# Reshaping a nanobody against a Pseudomonas integrase

A glutamate on one of the target's helices sits in the middle of this site, facing the backbone of a nanobody loop. The target is an integrase family protein from Pseudomonas, possibly just one domain of it. Every structure and outcome here comes from computation, with nothing measured at the bench.

Target sequence: MALSDTTVRQVRITGNDYTVGDTDGLALNVTARGGKNWRFRYYWAGVQKRMSLGSYRQISLKEARARRDEARALVAQGINPYEHHKQQRGWNITRLQTSMWSHFPNFP

Starting nanobody: DVQLQASGGGSVQAGGSLRLSCVASQNLDDITLMGWYRQVPGSQRERVALIGRYLIHYAGSVEGRFTISRDNAKNSIYLQMNNLKPEDSAVYYCRAYKGSSYWGQGTQVTVSS

Predicted complex (target, then binder):
């Protein structure tokens, strides 16, 4: 099921981490204290990978979907989108996104 | 459909530089990925560089020498090619991916020893 902007705004704070899925590997991770972070799940070399696409505070649902679509296009061409992100680090987009990458399986 | 016009090819000696340009008929934020490919006669087109709104990728053979960039105000992407080698000689094609692939006309790059 696809997320809506309303659903994303109205997620509940439950005291536990949980995930609400969109389509095509995008999900919103909701932390125990209500933090909202975009995640992209994909398969690489037979292993499920997950990468951050940014915080909901800074990245709208529309922007998260655009980032998901770019990353999916790279995967389809045999390029690991995590390595692409690392390559951009030394450029002018580098900053703060980098040290907490997570490659955990999806926990539905 | 996305229409693409590539330009900037030419002849240079090894070690030289060229800058390719590709103008798209749409705002680049409406295109998932753009990039440059190259082809020598008798071979398949090979990927050189890709750029999206957020992501950049280079082929290993050009990393460190080539730089892809985009300018949304001009609906354009660019490929700055430095330290050119004879093996970089090819027809270079601009590609846009938006549900389907759209290709520009080729521009010839020739690098002499």
């Amino acid at each position: 099921m696809a997320l809506s902007d309303t659903t994303v705004r109205q997620v509940r704070i439950t005291g536990n981490d949980y995930t609400v899925g969109d389509t095509d590997g995008l999900a919103l991770n909701v932390t125990a204290r209500g933090g909202k972070n975009w995640r992209f799940r994909y398969y690489w070399a037979g292993v499920q990978k997950r990468m951050s696409l940014g915080s909901y505070r800074q990245i709208s649902l529309k922007e998260a979907r655009a980032r998901r679509d770019e990353a999916r296009a790279l995967v389809a061409q045999g390029i690991n989108p995590y390595e692409h992100h690392k390559q951009q680090r030394g450029w002018n987009i580098t900053r703060l996104q980098t040290s907490m990458w997570s490659h955990f399986p999806n926990f539905p | 459909d996305v229409q693409l016009q590539a330009s900037g090819g030419g002849s240079v000696q090894a070690g030289g530089s060229l800058r390719l340009s590709c103008v798209a008929s749409q705002n680049l934020d409406d295109i998932t990925l753009m990039g440059w490919y190259r082809q020598v006669p008798g071979s398949q087109r090979e990927r050189v560089a890709l750029i999206g709104r957020y992501l950049i990728h280079y082929a290993g053979s050009v990393e460190g020498r080539f730089t892809i960039s985009r300018d949304n105000a001009k609906n354009s992407i660019y490929l700055q090619m430095n330290n050119l080698k004879p093996e970089d000689s090819a027809v270079y094609y601009c590609r846009a991916y938006k549900g389907s692939s759209y290709w520009g006309q080729g521009t010839q790059v020739t690098v002499s020893s």

Numbering runs sequentially along each chain, without an antibody scheme. The central glutamate is the target's E70. Each trial makes its swaps in the nanobody and is compared with the reference, the best design up to that point.

## Trial 1: T32R

The binder's T32, in CDR1, rests against the target's D69. For T32R, the model expects binding to hold, and the reference stays.

Arginine touches the target's D69 and A73 but forms no salt bridge. Binder L50 gains contact with target I79, while binder Y37 loses its hydrogen bond to target Q77. These changes may cancel out.

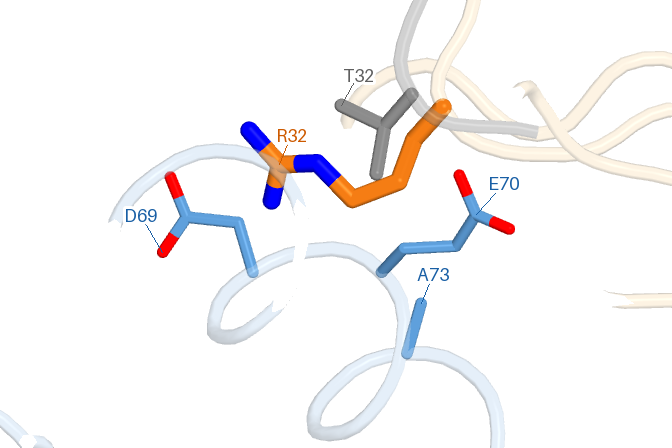
T32R beside target D69, E70 and A73, with the old side chain gray, the new one orange and the target's residues blue. Here and below, any dashes link polar atoms that lie close in one sampled model; the text goes by what most predictions agree on, which may be fewer bonds.

## Trial 2: T32Y/L50P

Binder T32, next to target D69, becomes tyrosine, and CDR2's L50, which only grazes target L74, Q77 and I79, becomes proline. In the prediction, T32Y/L50P appears to compromise binding, so it is dropped.

The model cannot place this variant reliably, leaving no contacts to interpret. Proline may distort the start of CDR2, but the tyrosine cannot be cleared of blame.

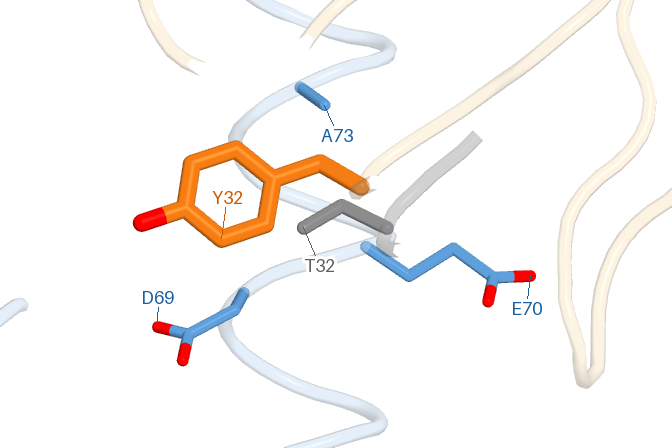
T32Y with target D69, E70 and A73.

## Trial 3: L55R/I56W

In CDR2, L55 lies against target E70, L74 and H84, and its backbone hydrogen-bonds to E70. Binder I56 touches target Q88 and bonds through its backbone to H84. In the L55R/I56W variant, predicted binding is stronger, and this becomes the reference.

The nanobody settles differently. R55 keeps the E70 bond and L74 contact, reaches target M100 and hydrogen-bonds to the backbone of target P81. W56 stays against Q88, and binder L50 meets target Q77. Arginine's greasy stem and polar tip plausibly suit this mixed surface, though the swaps share the credit.

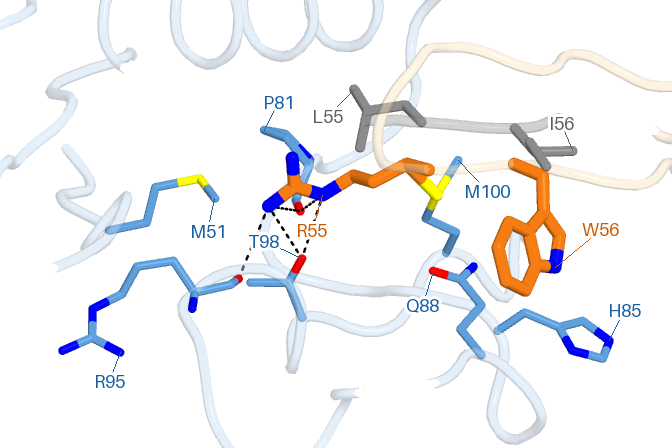
L55R/I56W amid target residues including P81, H85, Q88 and M100.

## Trial 4: Y58E/R95K

The binder's Y58, in CDR2, now has no consistent partner, while its R95, in CDR3, hydrogen-bonds to target Q77. The computed effect of Y58E/R95K on binding is a reduction, and neither swap is kept.

K95 still bonds to Q77, and the backbone of E58 gains bonds to target H84 and Q88. However, the binder moves, and its R55 loses target E70, L74 and P81. The new bonds probably fail to repay that loss.

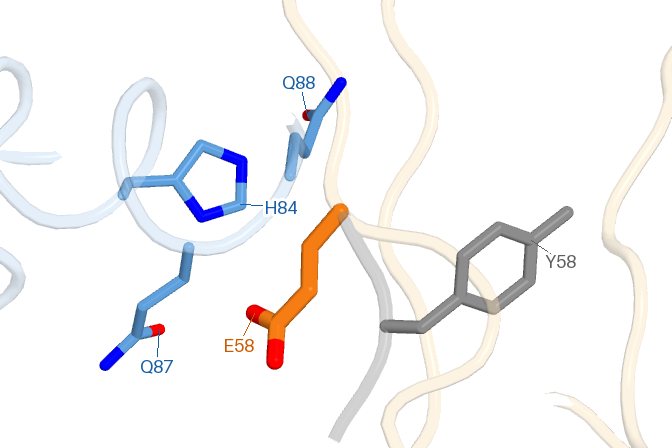
Y58E near target H84, Q87 and Q88, with the old binder laid onto the new pose.

## Trial 5: T32I/R53Y

Binder T32 touches target D69. CDR2's R53 forms a salt bridge with target E63 and a backbone hydrogen bond to E70. With T32I/R53Y, modelled binding worsens, so the reference stands.

In the adjusted complex, I32 still touches D69 and Y53 keeps the backbone bond, but the salt bridge is gone. Losing that charge pair is the likeliest cost.

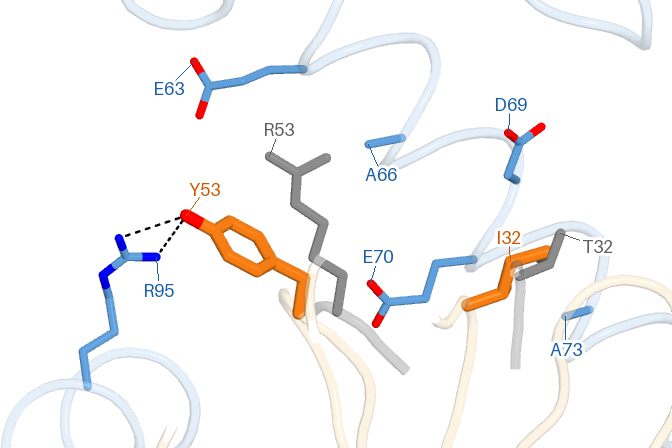
T32I/R53Y with target E63, A66, D69, E70 and A73.

## Trial 6: T32I/Y54F

T32I, beside target D69, now accompanies a swap at CDR2's Y54. This tyrosine lies across target E63, A66, R67 and E70, hydrogen-bonding to E63 and, through its backbone, to E70. For T32I/Y54F, the model expects binding to rise, and both swaps are carried forward.

I32 keeps D69, and F54 keeps everything except the hydrogen bond to E63. As the binder resettles, its W56 gains a backbone bond to target Q88, and its H57 touches and bonds to target H84. The hydroxyl looks dispensable, although neither swap is tested alone.

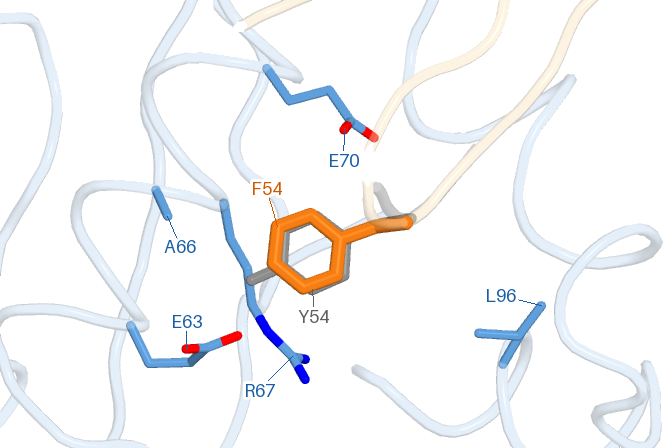
Y54F against target E63, A66, R67 and E70.

## Trial 7: F54V

The binder's F54 spans target E63, A66, R67 and E70. By the model's estimate, F54V appears to be neutral for binding, and phenylalanine stays.

Valine touches only R67 but retains the backbone bond to E70. With a change in seating, binder R53 meets target A66 and binder R55 meets P81, while binder L50 leaves Q77. The neighbours may compensate, so an aromatic ring seems optional here.

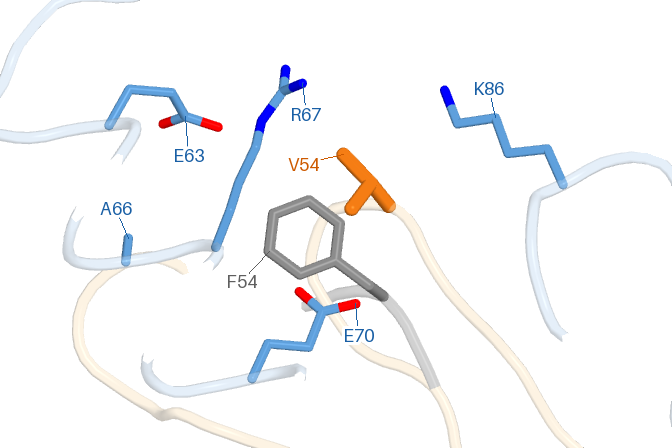
F54V with target E63, A66, R67 and E70.

## Trial 8: G52T/F54L

CDR2's G52 just brushes target E70, while binder F54 covers the helix from E63 to E70. In the G52T/F54L variant, the predicted association is weaker, and the pair is discarded.

T52 touches and hydrogen-bonds to E70, and L54 keeps its backbone bond and the R67 contact. Yet the binder is displaced: its R53 and R55 lose their backbone bonds to E70, and its L33 leaves target L74. Since valine is tolerated at 54, crowding at 52 is the more likely cause.

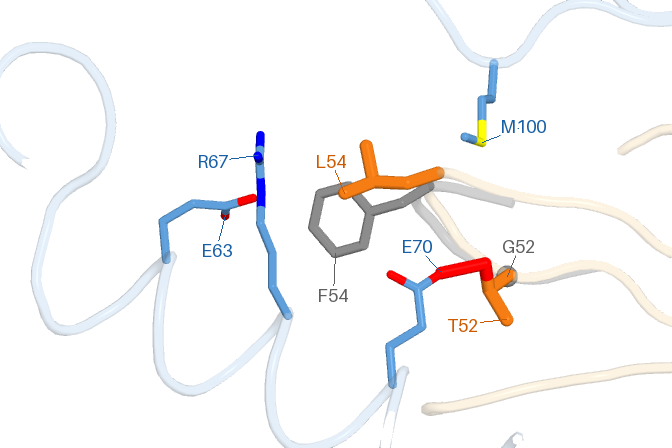
G52T/F54L near target E63, R67 and E70, with the old binder superposed on the new pose.

## Trial 9: I32N/R53K

Binder I32 leans on target D69, and binder R53 pairs with target E63. Judged against the reference, the predicted effect of I32N/R53K is a reduction in binding, so both original residues remain.

N32 only skims target D69, E70 and A73. K53 keeps the backbone bond to E70 but forms no salt bridge, despite its charge. Arginine's longer reach may matter, though the looser contact at 32 could also contribute.

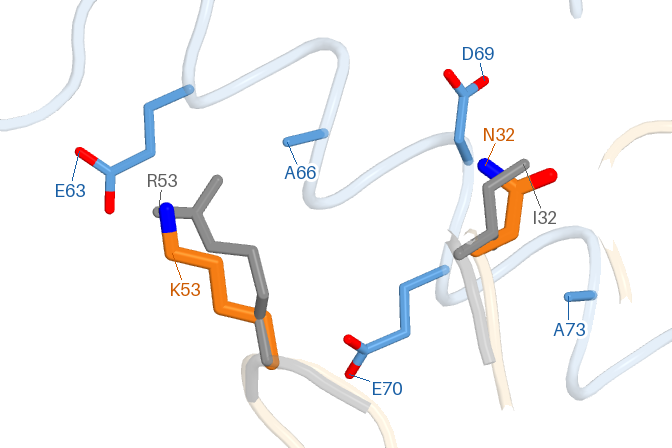
I32N/R53K with target E63, A66, D69, E70 and A73.

## Trial 10: F54R

The ring of binder F54 sits among target E63, A66, R67 and E70. With F54R, computed binding worsens sharply, and the swap is rejected.

R54 ends up against target R67, bringing two positive charges together. Its backbone bond to E70 disappears, as does the bond from binder H57 to target H84. Repulsion is the natural inference: nearby glutamates do not guarantee a welcome for arginine.

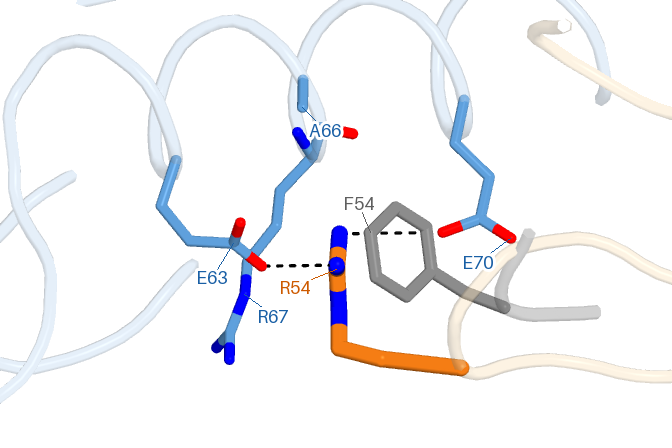
F54R among target E63, A66, R67 and E70.

## Trial 11: I32L/F54W

Binder I32 contacts target D69, and binder F54 lies along the helix around target R67. For I32L/F54W, the model expects binding to hold, leaving the reference unchanged.

L32 adds target A73. In a rearranged complex, W54 touches the target's L53 and R67 and keeps its backbone bond to E70. Binder Y37 and H57 lose their hydrogen bonds to target Q77 and H84, respectively. The extra bulk seems to fit without any net benefit.

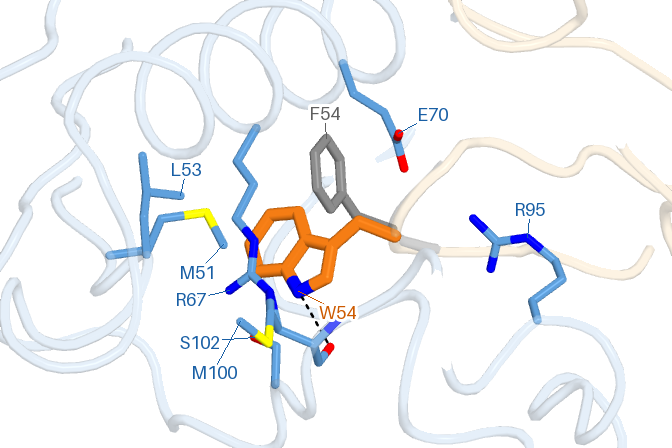
F54W near target L53, R67, E70 and M100, with the old binder laid onto the new pose.

## Trial 12: G52H/R55S

Binder G52 lies at the edge of target E70. Binder R55 touches target L74 and H85 and hydrogen-bonds to E70, H85 and the backbone of P81. In the model, G52H/R55S appears to compromise binding severely, and it is set aside.

No dependable arrangement emerges. Histidine may crowd E70, and serine is too short to replace arginine's reach, but their effects cannot be separated.

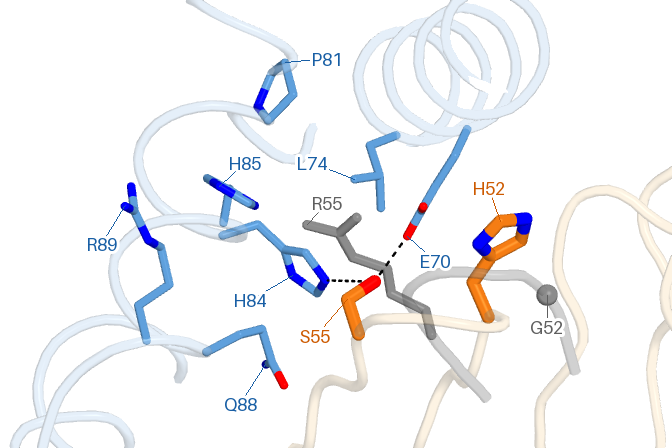
G52H/R55S with target residues including E70, L74, P81 and H85.

## Trial 13: R53E/H57V

Binder R53 bridges to target E63, while CDR2's H57 touches target I79 and H84 and hydrogen-bonds to the latter. In the R53E/H57V variant, modelled binding is weaker, so the reference is retained.

E53 keeps the backbone bond to E70 but cannot pair with E63, and V57 touches only I79. As the binder moves, its I32 loses target D69 and its Y37 loses Q77. Every replacement of R53 has broken the salt bridge, which points to its value, although each came with another swap.

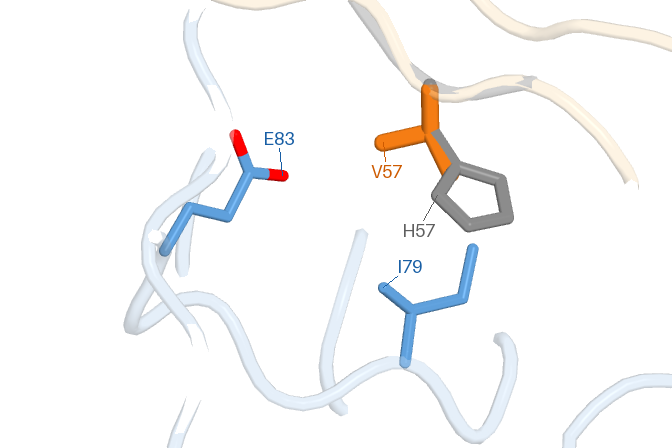
H57V near target I79 and E83, with the old binder superposed on the new pose.

## Trial 14: F54E/R95Q

Binder F54 neighbours target R67 and the glutamates around it, and binder R95 hydrogen-bonds to target Q77. The computed effect of F54E/R95Q on binding is a reduction, and neither swap survives.

E54 forms a salt bridge with R67 and keeps its backbone bond to E70, but Q95 finds no lasting partner. The binder repositions, its L50 leaving Q77 and its W56 losing the bond to Q88. The weakened hold on Q77, or an acid so near E63 and E70, may outweigh the new charge pair.

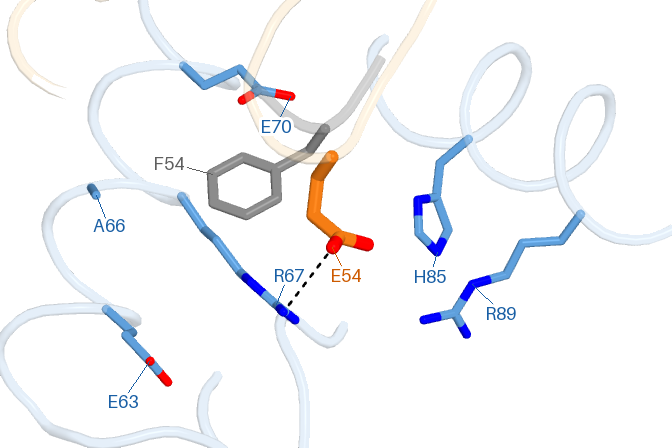
F54E with target residues including E63, A66, R67 and E70.

## Trial 15: Y97I

The binder's Y97, in CDR3, rests on target A73. With Y97I, predicted binding improves, and this variant becomes the reference.

I97 sits against target Q77 instead, and binder W56 reaches target I93. Binder Y37, W56 and H57 give up hydrogen bonds to target Q77, Q88 and H84, respectively. The smaller side chain may allow a snugger fit, but the contacts alone do not explain the gain.

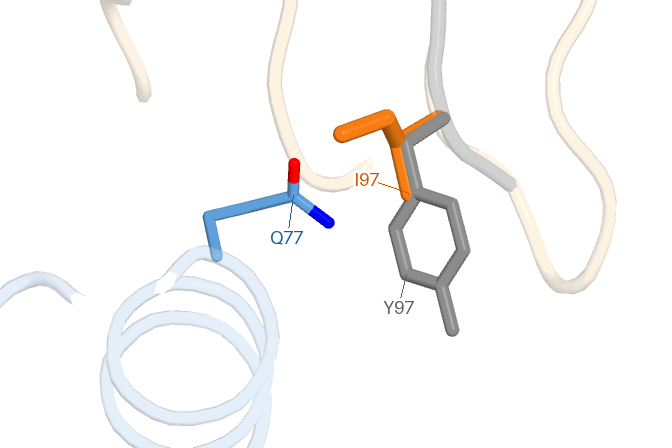
Y97I beside target Q77, with the old binder laid onto the new pose.

## Trial 16: L33E/I97Y

CDR1's L33 nestles against target E70, A73 and L74, and binder I97 touches target Q77. For L33E/I97Y, the model expects binding to fall steeply, and the reference stays.

E33 trades leucine's contacts for a hydrogen bond to Q77, and Y97 returns to A73. The complex rearranges, and binder R55 and R95 lose their bonds to target P81 and Q77. Restoring tyrosine undoes a favorable swap, and an acid on a greasy patch beside E70 probably adds to the damage.

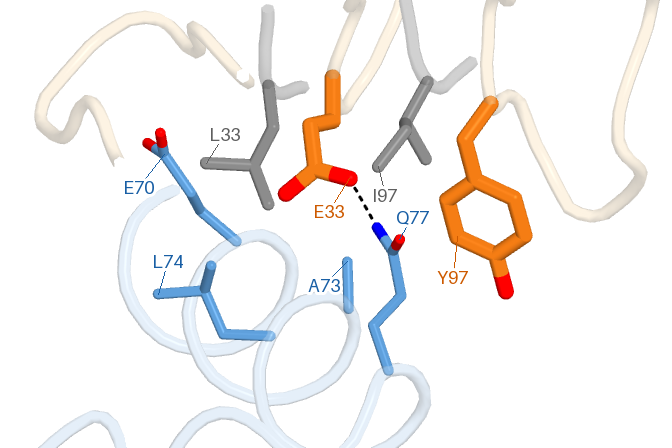
L33E/I97Y with target E70, A73, L74 and Q77.

## What the predictions favor

The best design comes from trial 15 and carries T32I/Y54F/L55R/I56W/Y97I. Its predicted binding is far better than the starting nanobody's, though the modelled interface is only moderately confident.

Final nanobody: DVQLQASGGGSVQAGGSLRLSCVASQNLDDIILMGWYRQVPGSQRERVALIGRFRWHYAGSVEGRFTISRDNAKNSIYLQMNNLKPEDSAVYYCRAIKGSSYWGQGTQVTVSS

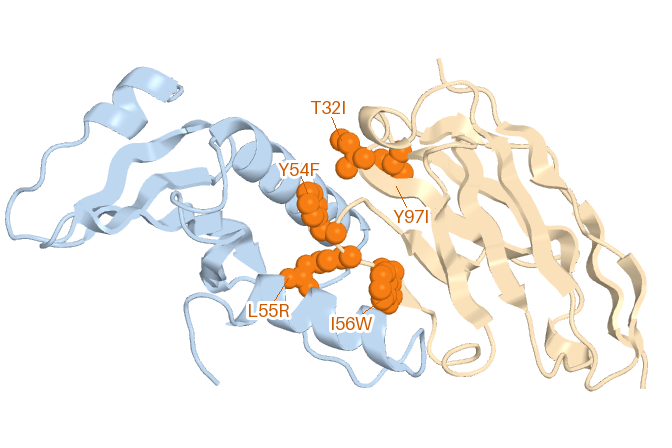
The whole final complex, with the target pale blue, the binder pale orange and the side chains that differ from the start as orange spheres.

The predictions favor a CDR2 whose backbone at 53 to 55 bonds to target E70, with glycine left at 52. They favor arginine at 53 to pair with target E63, and at 55 to reach target L74, P81 and S102. Binder position 54 accepts uncharged side chains of several sizes, while W56 lies against target I93 and Q97.

Around that core, the model prefers binder L33 on target A73 and L74, with binder R95 and I97 at target Q77. Binder position 32 looks comparatively tolerant.

The clearest thing to avoid is a positive charge at 54, facing target R67. On evidence from paired swaps, the predictions also disfavor bulk at 52, an acid at 33, proline at 50 and replacing the binder's arginines at 53, 55 or 95.